A cysteine set in a glycine-rich loop is the most distinctive residue of this site on CheD, a probable chemoreceptor glutamine deamidase from Thermodesulfobium. The binder designed against it was a nanobody of 118 residues. All structures and binding effects described here were predicted by computer, and none was measured.

Target sequence: MAEYFCGMGEWAVGQAGDILCARGLGSCIGLVLIDNKKRMAAMAHVMLPSSNGKTDMPTKYADTAVNFLLEQLRKNGSSMDISSKMAGGAKMFNVSESSLLDIGRRNAEALENSLKEAGITLVSKDVGGSFARTVTFDVMKRKFLVKTIGRGEVEI

Starting nanobody: QVQLVESGGGLVQAGGSLRLSCAASGSTFSMSAVGWYRQAPGKQRDFLAVIYSDDDTEYADSVKGRFTISRDNAKNTAYLQMNSLKVEDTAVYYCAAVLEEDLDRLYWGQGTQVTVSS

Modelled complex:
Amino acid sequence: MAEYFCGMGEWAVGQAGDILCARGLGSCIGLVLIDNKKRMAAMAHVMLPSSNGKTDMPTKYADTAVNFLLEQLRKNGSSMDISSKMAGGAKMFNVSESSLLDIGRRNAEALENSLKEAGITLVSKDVGGSFARTVTFDVMKRKFLVKTIGRGEVEI
Amino acid sequence: QVQLVESGGGLVQAGGSLRLSCAASGSTFSMSAVGWYRQAPGKQRDFLAVIYSDDDTEYADSVKGRFTISRDNAKNTAYLQMNSLKVEDTAVYYCAAVLEEDLDRLYWGQGTQVTVSS
């Protein structure tokens, strides 16, 4: 059993017995792609909505992360019957008036668009708000837990 | 140590123009978003405009068509071009930015005074 930590812009693939984790998700999003037939999943810690043509860190950006994770699942023998879950995208600072400097909202919207374009169902999400999150995905149990300091864990 | 420094404020007659600058110093990291705000005496701080790293922009209705936000990534600087200024635009103008090294920290400048006389 291994525990894989996805730092900012990083990713990991897990098999049965593995735990995938992304900590400190303020405006960033922890995205997990889940193989529906095999005990296999891939996670990314997505930071920004658009790559602007950059190619060096595909999972840093919402518009390139989904396809990159799909390729990694394929390379690891996935059935390619994939669903997804995500959490994060908070607005960690208070500015007057709605939505502005809201990188978290833009990350969530961009990821949802990328998932739709890839034909991947987003089964559950816990996005927005003003609190940082930690996510874990237990690959064997297929449990996606979202933890906020002081609130315990919620399965989504 | 990151600091945002506004410049370009001053006294201008109604109908005139000013260009404000916001420069980030003390960091080599790009601004992932930069916004401009203003605060008149006794009022809440109001949003004016924002520009993101992909050059997408948003404006408050009160300044749309008169103010233009832009950025120069090589200089790590953002600008607010203010045209057709009105007396009610008199305020302290602040820039705020998010840097790529810490997307959850908001940096504020100290502000620059803009005074529009009739």
């Amino acid at each position: 059993m291994a525990e894989y930590f996805c730092g900012m812009g990083e990713w990991a693939v897990g098999q049965a017995g593995d735990i995938l984790c992304a900590r400190g998700l303020g405006s960033c999003i922890g995205l997990v792609l889940i193989d529906n037939k095999k005990r296999m999943a891939a996670m990314a810690h997505v930071m920004l909505p658009s790559s602007n043509g950059k190619t060096d860190m595909p999972t840093k950006y919402a518009d390139t992360a989904v396809n990159f994770l799909l390729e990694q699942l394929r390379k690891n023998g996935s059935s390619m019957d994939i669903s997804s879950k995500m959490a994060g995208g908070a607005k960690m600072f208070n500015v007057s008036e709605s939505s502005l400097l809201d990188i978290g909202r833009r990350n969530a919207e961009a990821l949802e668009n990328s998932l739709k374009e890839a034909g991947i169902t987003l089964v559950s999400k816990d996005v927005g708000g003003s609190f940082a999150r930690t996510v874990t995905f237990d690959v064997m149990k297929r449990k996606f837990l979202v933890k906020t300091i002081g609130r315990g864990e919620v399965e989504i | 140590q990151v600091q945002l420094v506004e410049s370009g404020g001053g006294l201008v007659q109604a109908g005139g123009s000013l260009r404000l600058s916001c420069a980030a110093s003390g960091s080599t990291f790009s601004m992932s978003a930069v916004g401009w705000y203003r605060q008149a005496p006794g009022k809440q701080r109001d949003f004016l405009a924002v520009i993101y790293s992909d050059d997408d922009t948003e404006y408050a209705d009160s300044v749309k068509g008169r103010f233009t936000i832009s950025r120069d990534n090589a200089k790590n600087t953002a600008y607010l071009q203010m045209n057709s200024l009105k007396v009610e635009d008199t305020a302290v103008y602040y820039c705020a930015a998010v840097l790529e090294e810490d997307l959850d920290r908001l940096y504020w400048g100290q502000g620059t005074q803009v005074t529009v006389s009739s």

Residues are numbered sequentially along each chain, with no antibody numbering scheme. In the starting model, CDR3 lay near that cysteine, C28, and against target G26, S27, M47, L48, K60, M92 and F93. CDR2 and nearby framework residues faced a target helix carrying L100, L101 and R106. Each step made substitutions in the current lead and was compared with it.

Step 1 was A33L/V98P. A33 in CDR1 only grazed target L101 and I103, while V98 in CDR3 rested against target F93 and I103. The pair came out behind in the prediction and was dropped. The variant could not be placed reliably on the target. Proline may have distorted the base of CDR3, or leucine may have been hard to accommodate.

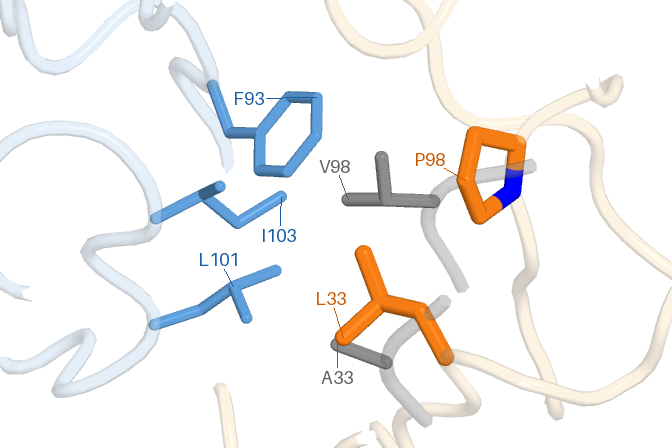
A33L/V98P near target F93, L101 and I103, with old side chains in gray, new ones in orange and target residues in blue. In every panel, a dashed line is a polar contact in that particular model; the description keeps to bonds found in a majority of the models.

Step 2, E101D, shortened a CDR3 side chain that had no consistent contact with the target. Computed binding stayed about level, and the current lead was retained. The aspartate brushed target M8, and binder V50 gained contact with target L100. A position so peripheral probably had little to gain or lose.

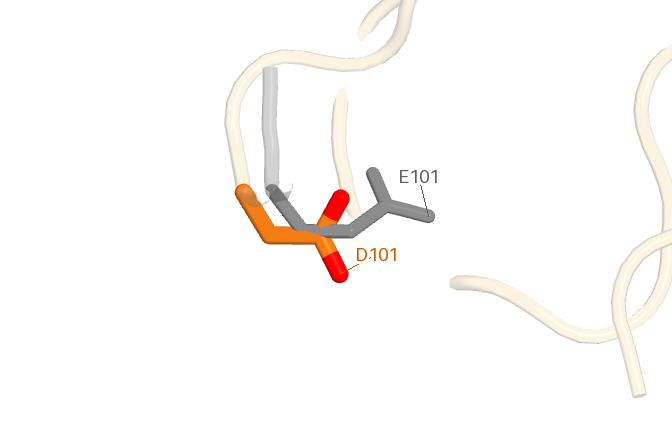
E101D, with no target residue close enough to be drawn.

Step 3 combined S53R/E58D in CDR2. S53 lightly touched target N52, and E58 lay against target L100 and formed a salt bridge with target R105. The variant was predicted to bind more weakly and was set aside. No dependable binding geometry emerged. Arginine would bring bulk and positive charge near target K54, and aspartate has less reach than glutamate, so either could have contributed.

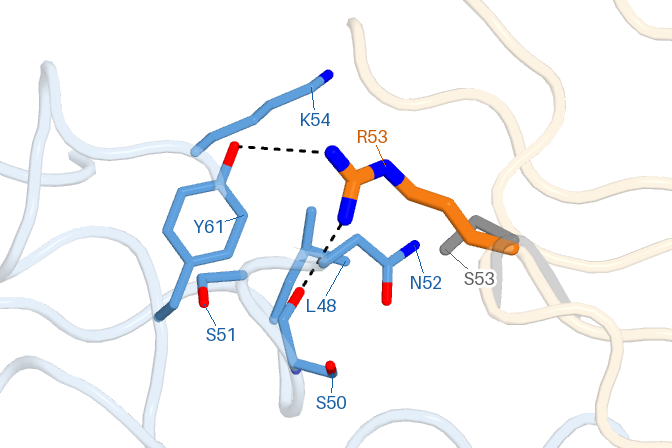
S53R among target L48, S50, S51, N52, K54 and Y61.

In step 4, D54Q replaced a CDR2 aspartate that formed a salt bridge with target R106. It was predicted to be harmful and was not kept. The model gave no trustworthy arrangement of the two chains. Glutamine is longer and uncharged, and either difference may have unsettled this turn of CDR2.

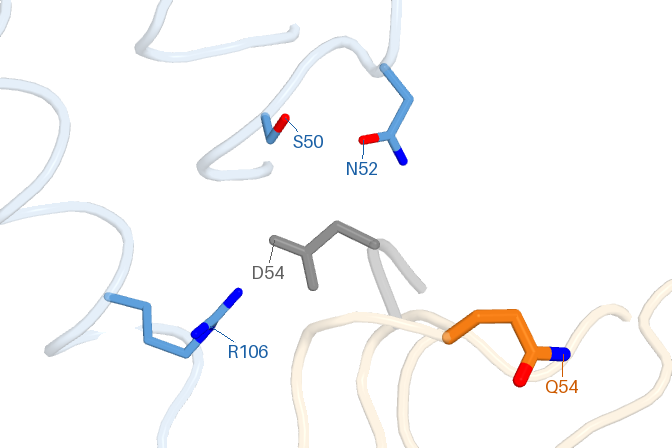
D54Q, laid onto the earlier design's pose, beside target S50, N52 and R106.

Step 5 made E100D/L103P in CDR3. E100 touched target L48 and paired with target K60, and L103 sat against target M47 and L48. Computed binding went up, and this became the current lead. D100 kept the L48 contact but paired with target K54, while P103 met target C28 and M47. Binder D104 settled against target S27, and binder V50 lost target L101. A compact, rigid proline may have seated the loop closer to the cysteine, although its share could not be separated from the aspartate's.

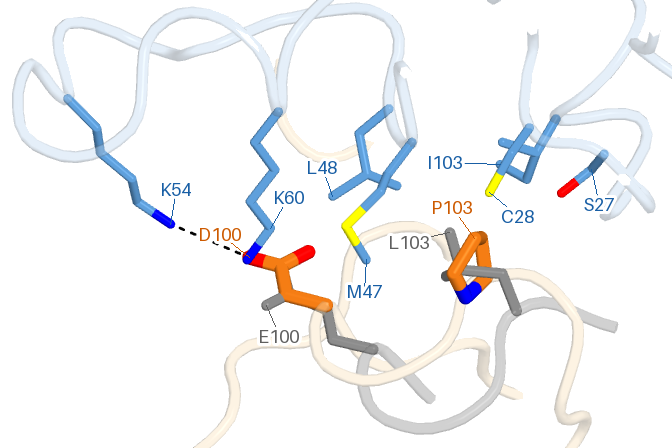
E100D/L103P with target S27, C28, M47, L48, K54, K60 and I103.

Step 6, P103Y, exchanged the proline lying against target C28 and M47 for tyrosine. The prediction put it far behind, so proline stayed. The variant had no reliable docked position. The aromatic ring was probably too large for the space, and the loop also lost proline's backbone restraint.

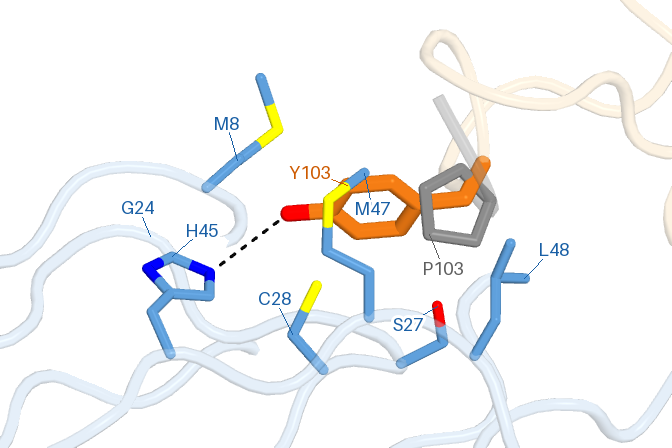
P103Y near target M8, S27, C28, H45, M47 and L48.

Step 7 returned to E101D, with the glutamate now skimming target M8 and M47. The substitution was predicted to be helpful and was carried forward. Aspartate made the same faint contacts, so these did not explain the gain. The shorter side chain may have suited the loop as altered in step 5.

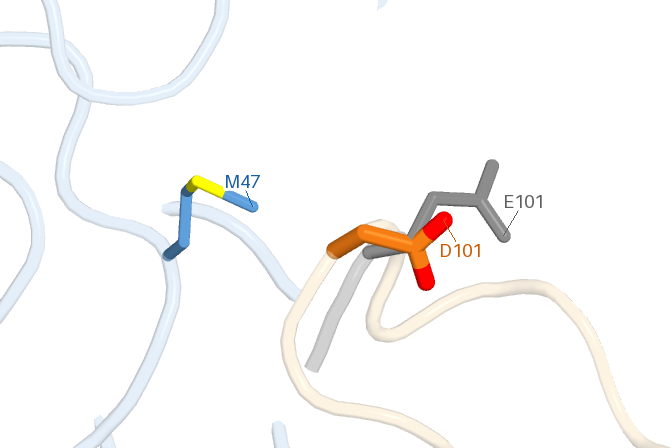
E101D next to target M47.

Step 8 tested A33L alone, where the alanine made only slight contact with target L100. Computed binding went down, and the current lead kept its alanine. Leucine did reach target L101 and I103, a chemically sensible match that left the loss unexplained. The surrounding binder side chains may have made the extra bulk costly.

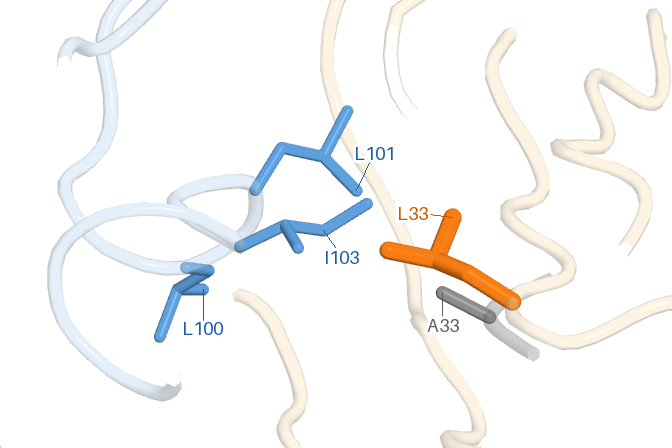
A33L facing target L100, L101 and I103.

Step 9 was G35K/V50A. G35 in CDR1 hardly reached target L100, and V50 in CDR2 leaned on that same leucine. The pair was predicted to destabilize the complex severely and was discarded. No convincing complex was modelled. Lysine would put a long, charged chain by a hydrophobic surface and alanine would remove nonpolar contact, both plausible causes.

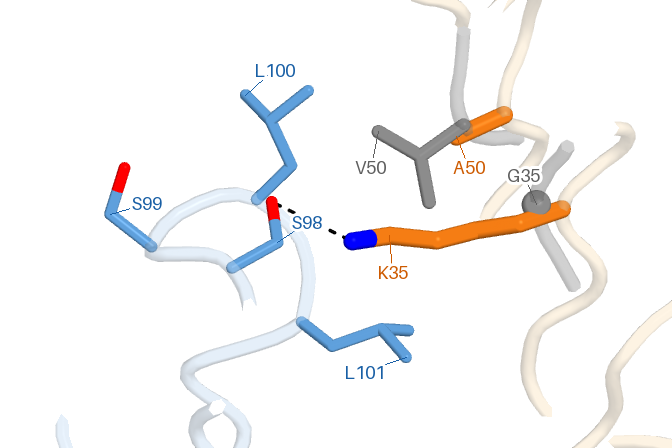
G35K/V50A opposite target S98, S99, L100 and L101.

Step 10 introduced S30D/Y52L. S30 in CDR1 just grazed target K54, while Y52 in CDR2 hydrogen-bonded to the backbone of target S99 and L100 and lay along target R106. The variant came out ahead in the prediction and became the current lead. D30 formed a salt bridge with K54, and L52 nestled against L100 and R106. Binder V50 regained target L101, and binder E58 gained packing and a hydrogen bond with target S98. Binder D54 and D56 both lost their salt bridges to R106. The new charge pair and the refitting along the helix apparently outweighed those losses.

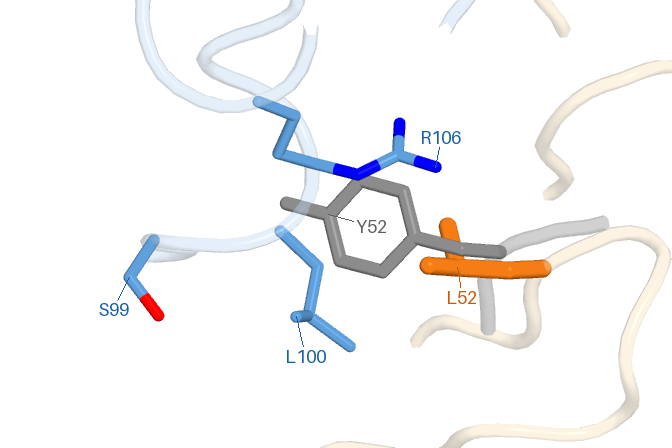
Y52L beside target S99, L100 and R106.

In step 11, L106P changed a CDR3 leucine that rested on target F93. Computed binding fell sharply, and leucine was retained. Proline still touched F93, and binder Y37 gained contact with target S96, so the contacts offered no clear explanation. Proline lacks a backbone NH and restricts the chain, which may have strained the end of CDR3.

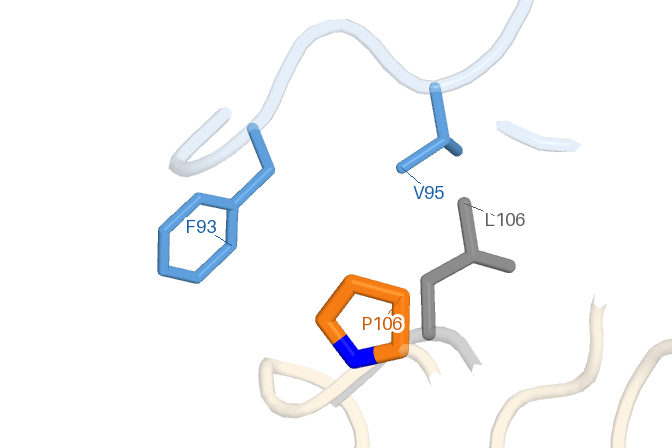
L106P with target F93 and V95.

Step 12 paired P103L/D104M. P103 contacted target C28, M47 and I103. D104 fitted against target G26, S27 and M92, hydrogen-bonding to both the side chain and the backbone of S27. The variant was predicted to bind much more weakly and was dropped. Its position on the target was uncertain. Methionine cannot reproduce the aspartate's hydrogen bonds, and leucine may have loosened the loop as well.

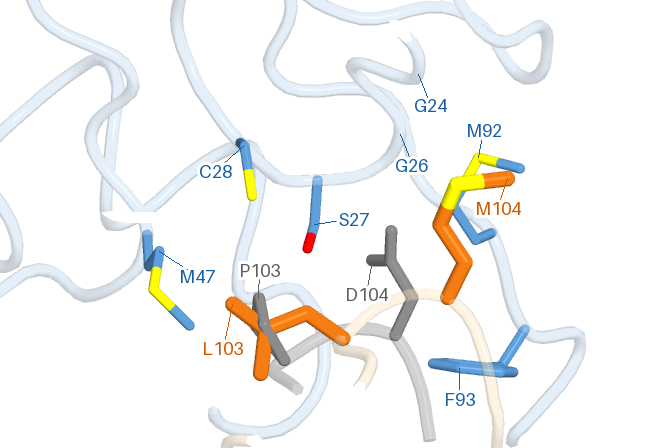
P103L/D104M near target G26, S27, C28, M47, M92 and F93.

Step 13 made V98I/D104M, altering the valine against target F93 and the aspartate bonded to target S27. This pair came out far behind in the prediction and was not kept. I98 touched target F93 and I103, but M104 kept only its contact with target G26. Binder P103 shifted from target C28 toward L48. The lost hydrogen bonds were the likeliest cause, in line with step 12, though D104M was never tested alone.

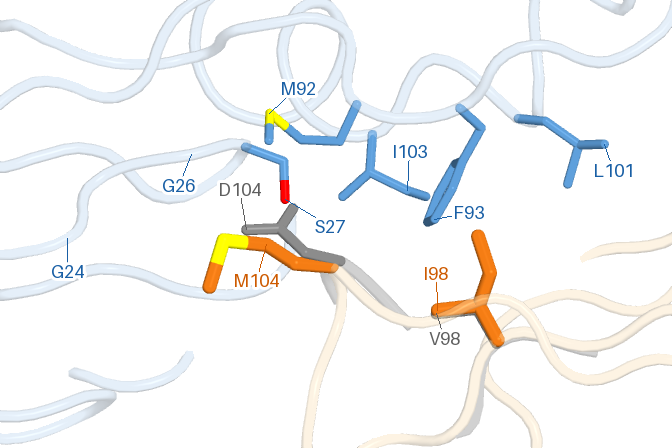
V98I/D104M with target G26, S27, M92, F93, L101 and I103.

Step 14 revisited A33L, with the alanine now in light contact with target L101. The substitution was predicted to stabilize the complex and joined the current lead. Leucine reached target L101 and I103, as in step 8, while binder V50 lost L101 and binder E58 lost a hydrogen bond to the backbone of target L100. The only difference in sequence from step 8 was S30D/Y52L. Removing the tyrosine may have let L33 fit the hydrophobic patch with less crowding.

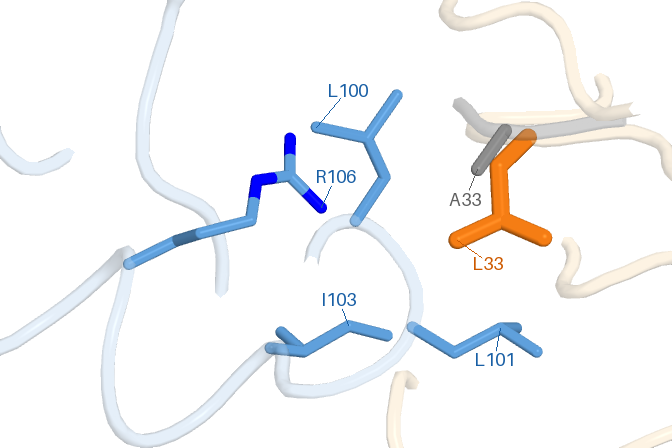
A33L facing target L100, L101, I103 and R106.

Step 15 was L52Q/V98W. L52 lay against target L100 and R106, and V98 against target F93 and I103. The pair was predicted to be very harmful and was set aside. Q52 hydrogen-bonded to R106 but gave up the packing, while W98 added target L101 to the valine's partners. Binder L33, V50 and D102 gained contacts with target L100, L101 and M8 respectively, and binder W108 lost target V95. The large indole may have displaced the binder, or glutamine may have been a poor neighbor for L100.

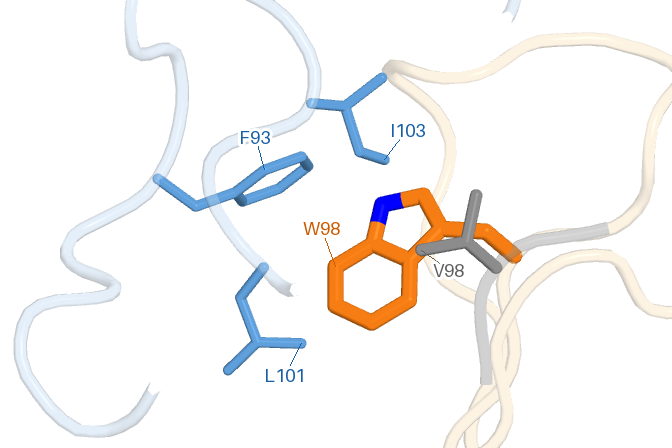
V98W among target F93, L101 and I103.

Step 16, L52Y, restored the original tyrosine in place of the leucine touching target L100 and R106. Computed binding went down steeply, so leucine stayed. Tyrosine lay along R106 and hydrogen-bonded to the backbone of L100. Binder F47 also met L100, and binder D56 recovered its salt bridge to R106, but binder E58 lost its hold on target S98 and S99. This single change supported leucine at position 52, at least alongside L33, perhaps because the ring pushed CDR2 into a poorer alignment with the helix.

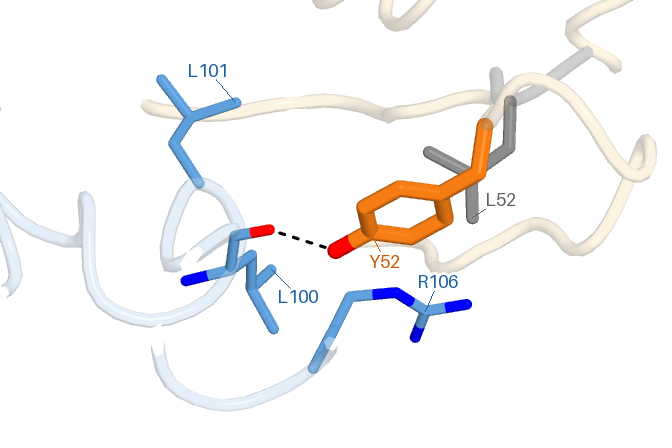
L52Y beside target L100, L101 and R106.

Step 17 combined D54L/D100W. By then D54 only brushed target N52, whereas D100 formed salt bridges with target K54 and K60, also packing against K60 and making a backbone hydrogen bond to it. Much weaker binding was predicted, and the pair was dropped. L54 found no stable partner, W100 lay against target L48 and K60 without the polar bonds, and binder P103 lost target I103. Removing the negative charge between the lysines was the more likely cause, though it was not isolated.

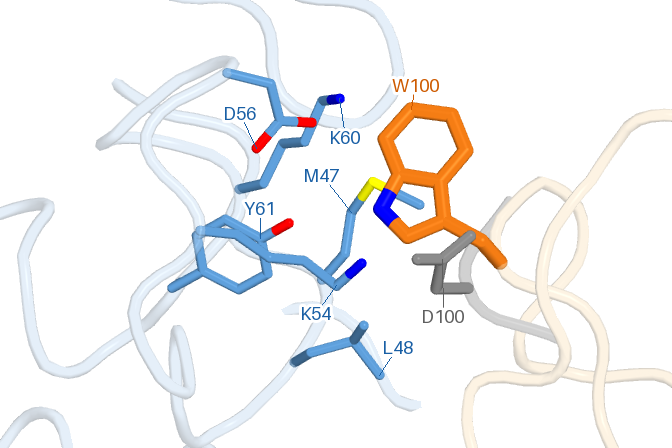
D100W near target M47, L48, K54, D56, K60 and Y61.

The best design overall was the one from step 14, carrying S30D/A33L/Y52L/E100D/E101D/L103P. It came out far ahead of the starting nanobody in the prediction, and its interface was modelled with confidence.

Final nanobody: QVQLVESGGGLVQAGGSLRLSCAASGSTFDMSLVGWYRQAPGKQRDFLAVILSDDDTEYADSVKGRFTISRDNAKNTAYLQMNSLKVEDTAVYYCAAVLDDDPDRLYWGQGTQVTVSS

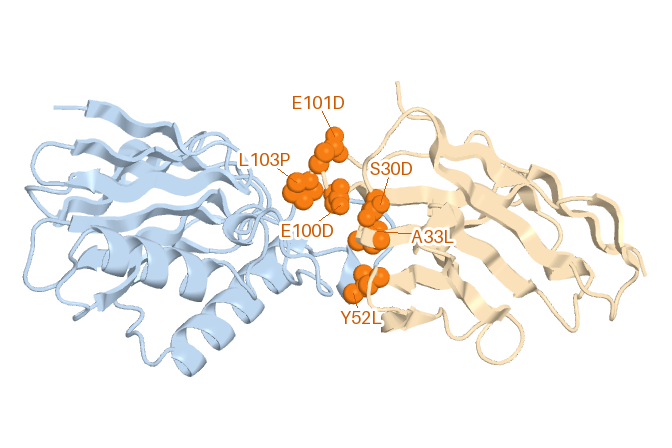
The whole final complex, with the target in pale blue, the binder in pale orange and the side chains that differ from the start as orange spheres.

Against this target, the predictions favored a compact CDR3 tip, with binder P103 against target C28 and M47 and binder D104 hydrogen-bonded to target S27. They also favored acidic side chains near target K54 and K60, supplied by binder D30 and D100, although neither was tested alone. Aspartate at the peripheral binder position 101 helped only once D100 and P103 were present.

The target's hydrophobic surface was best matched by medium-sized aliphatic side chains: binder L33 at target L101 and I103, binder V50 and L52 at target L100, and binder V98 and L106 at target F93. Binder W108 covered target V95, and binder E58 bonded to target S98 and S99. L33 was favored only after S30D/Y52L, and that arrangement did without the salt bridges to target R106.

The predictions argued against tyrosine at binder position 103, or at 52 alongside L33, and against proline at 106 and glutamine at 54. With less certainty, because the substitutions came in pairs, they also disfavored replacing binder V98, D100 or D104 with bulkier residues, or putting lysine at 35. Additional contacts alone were a poor guide to computed binding, which seemed to depend more on how each side chain fitted with its neighbors.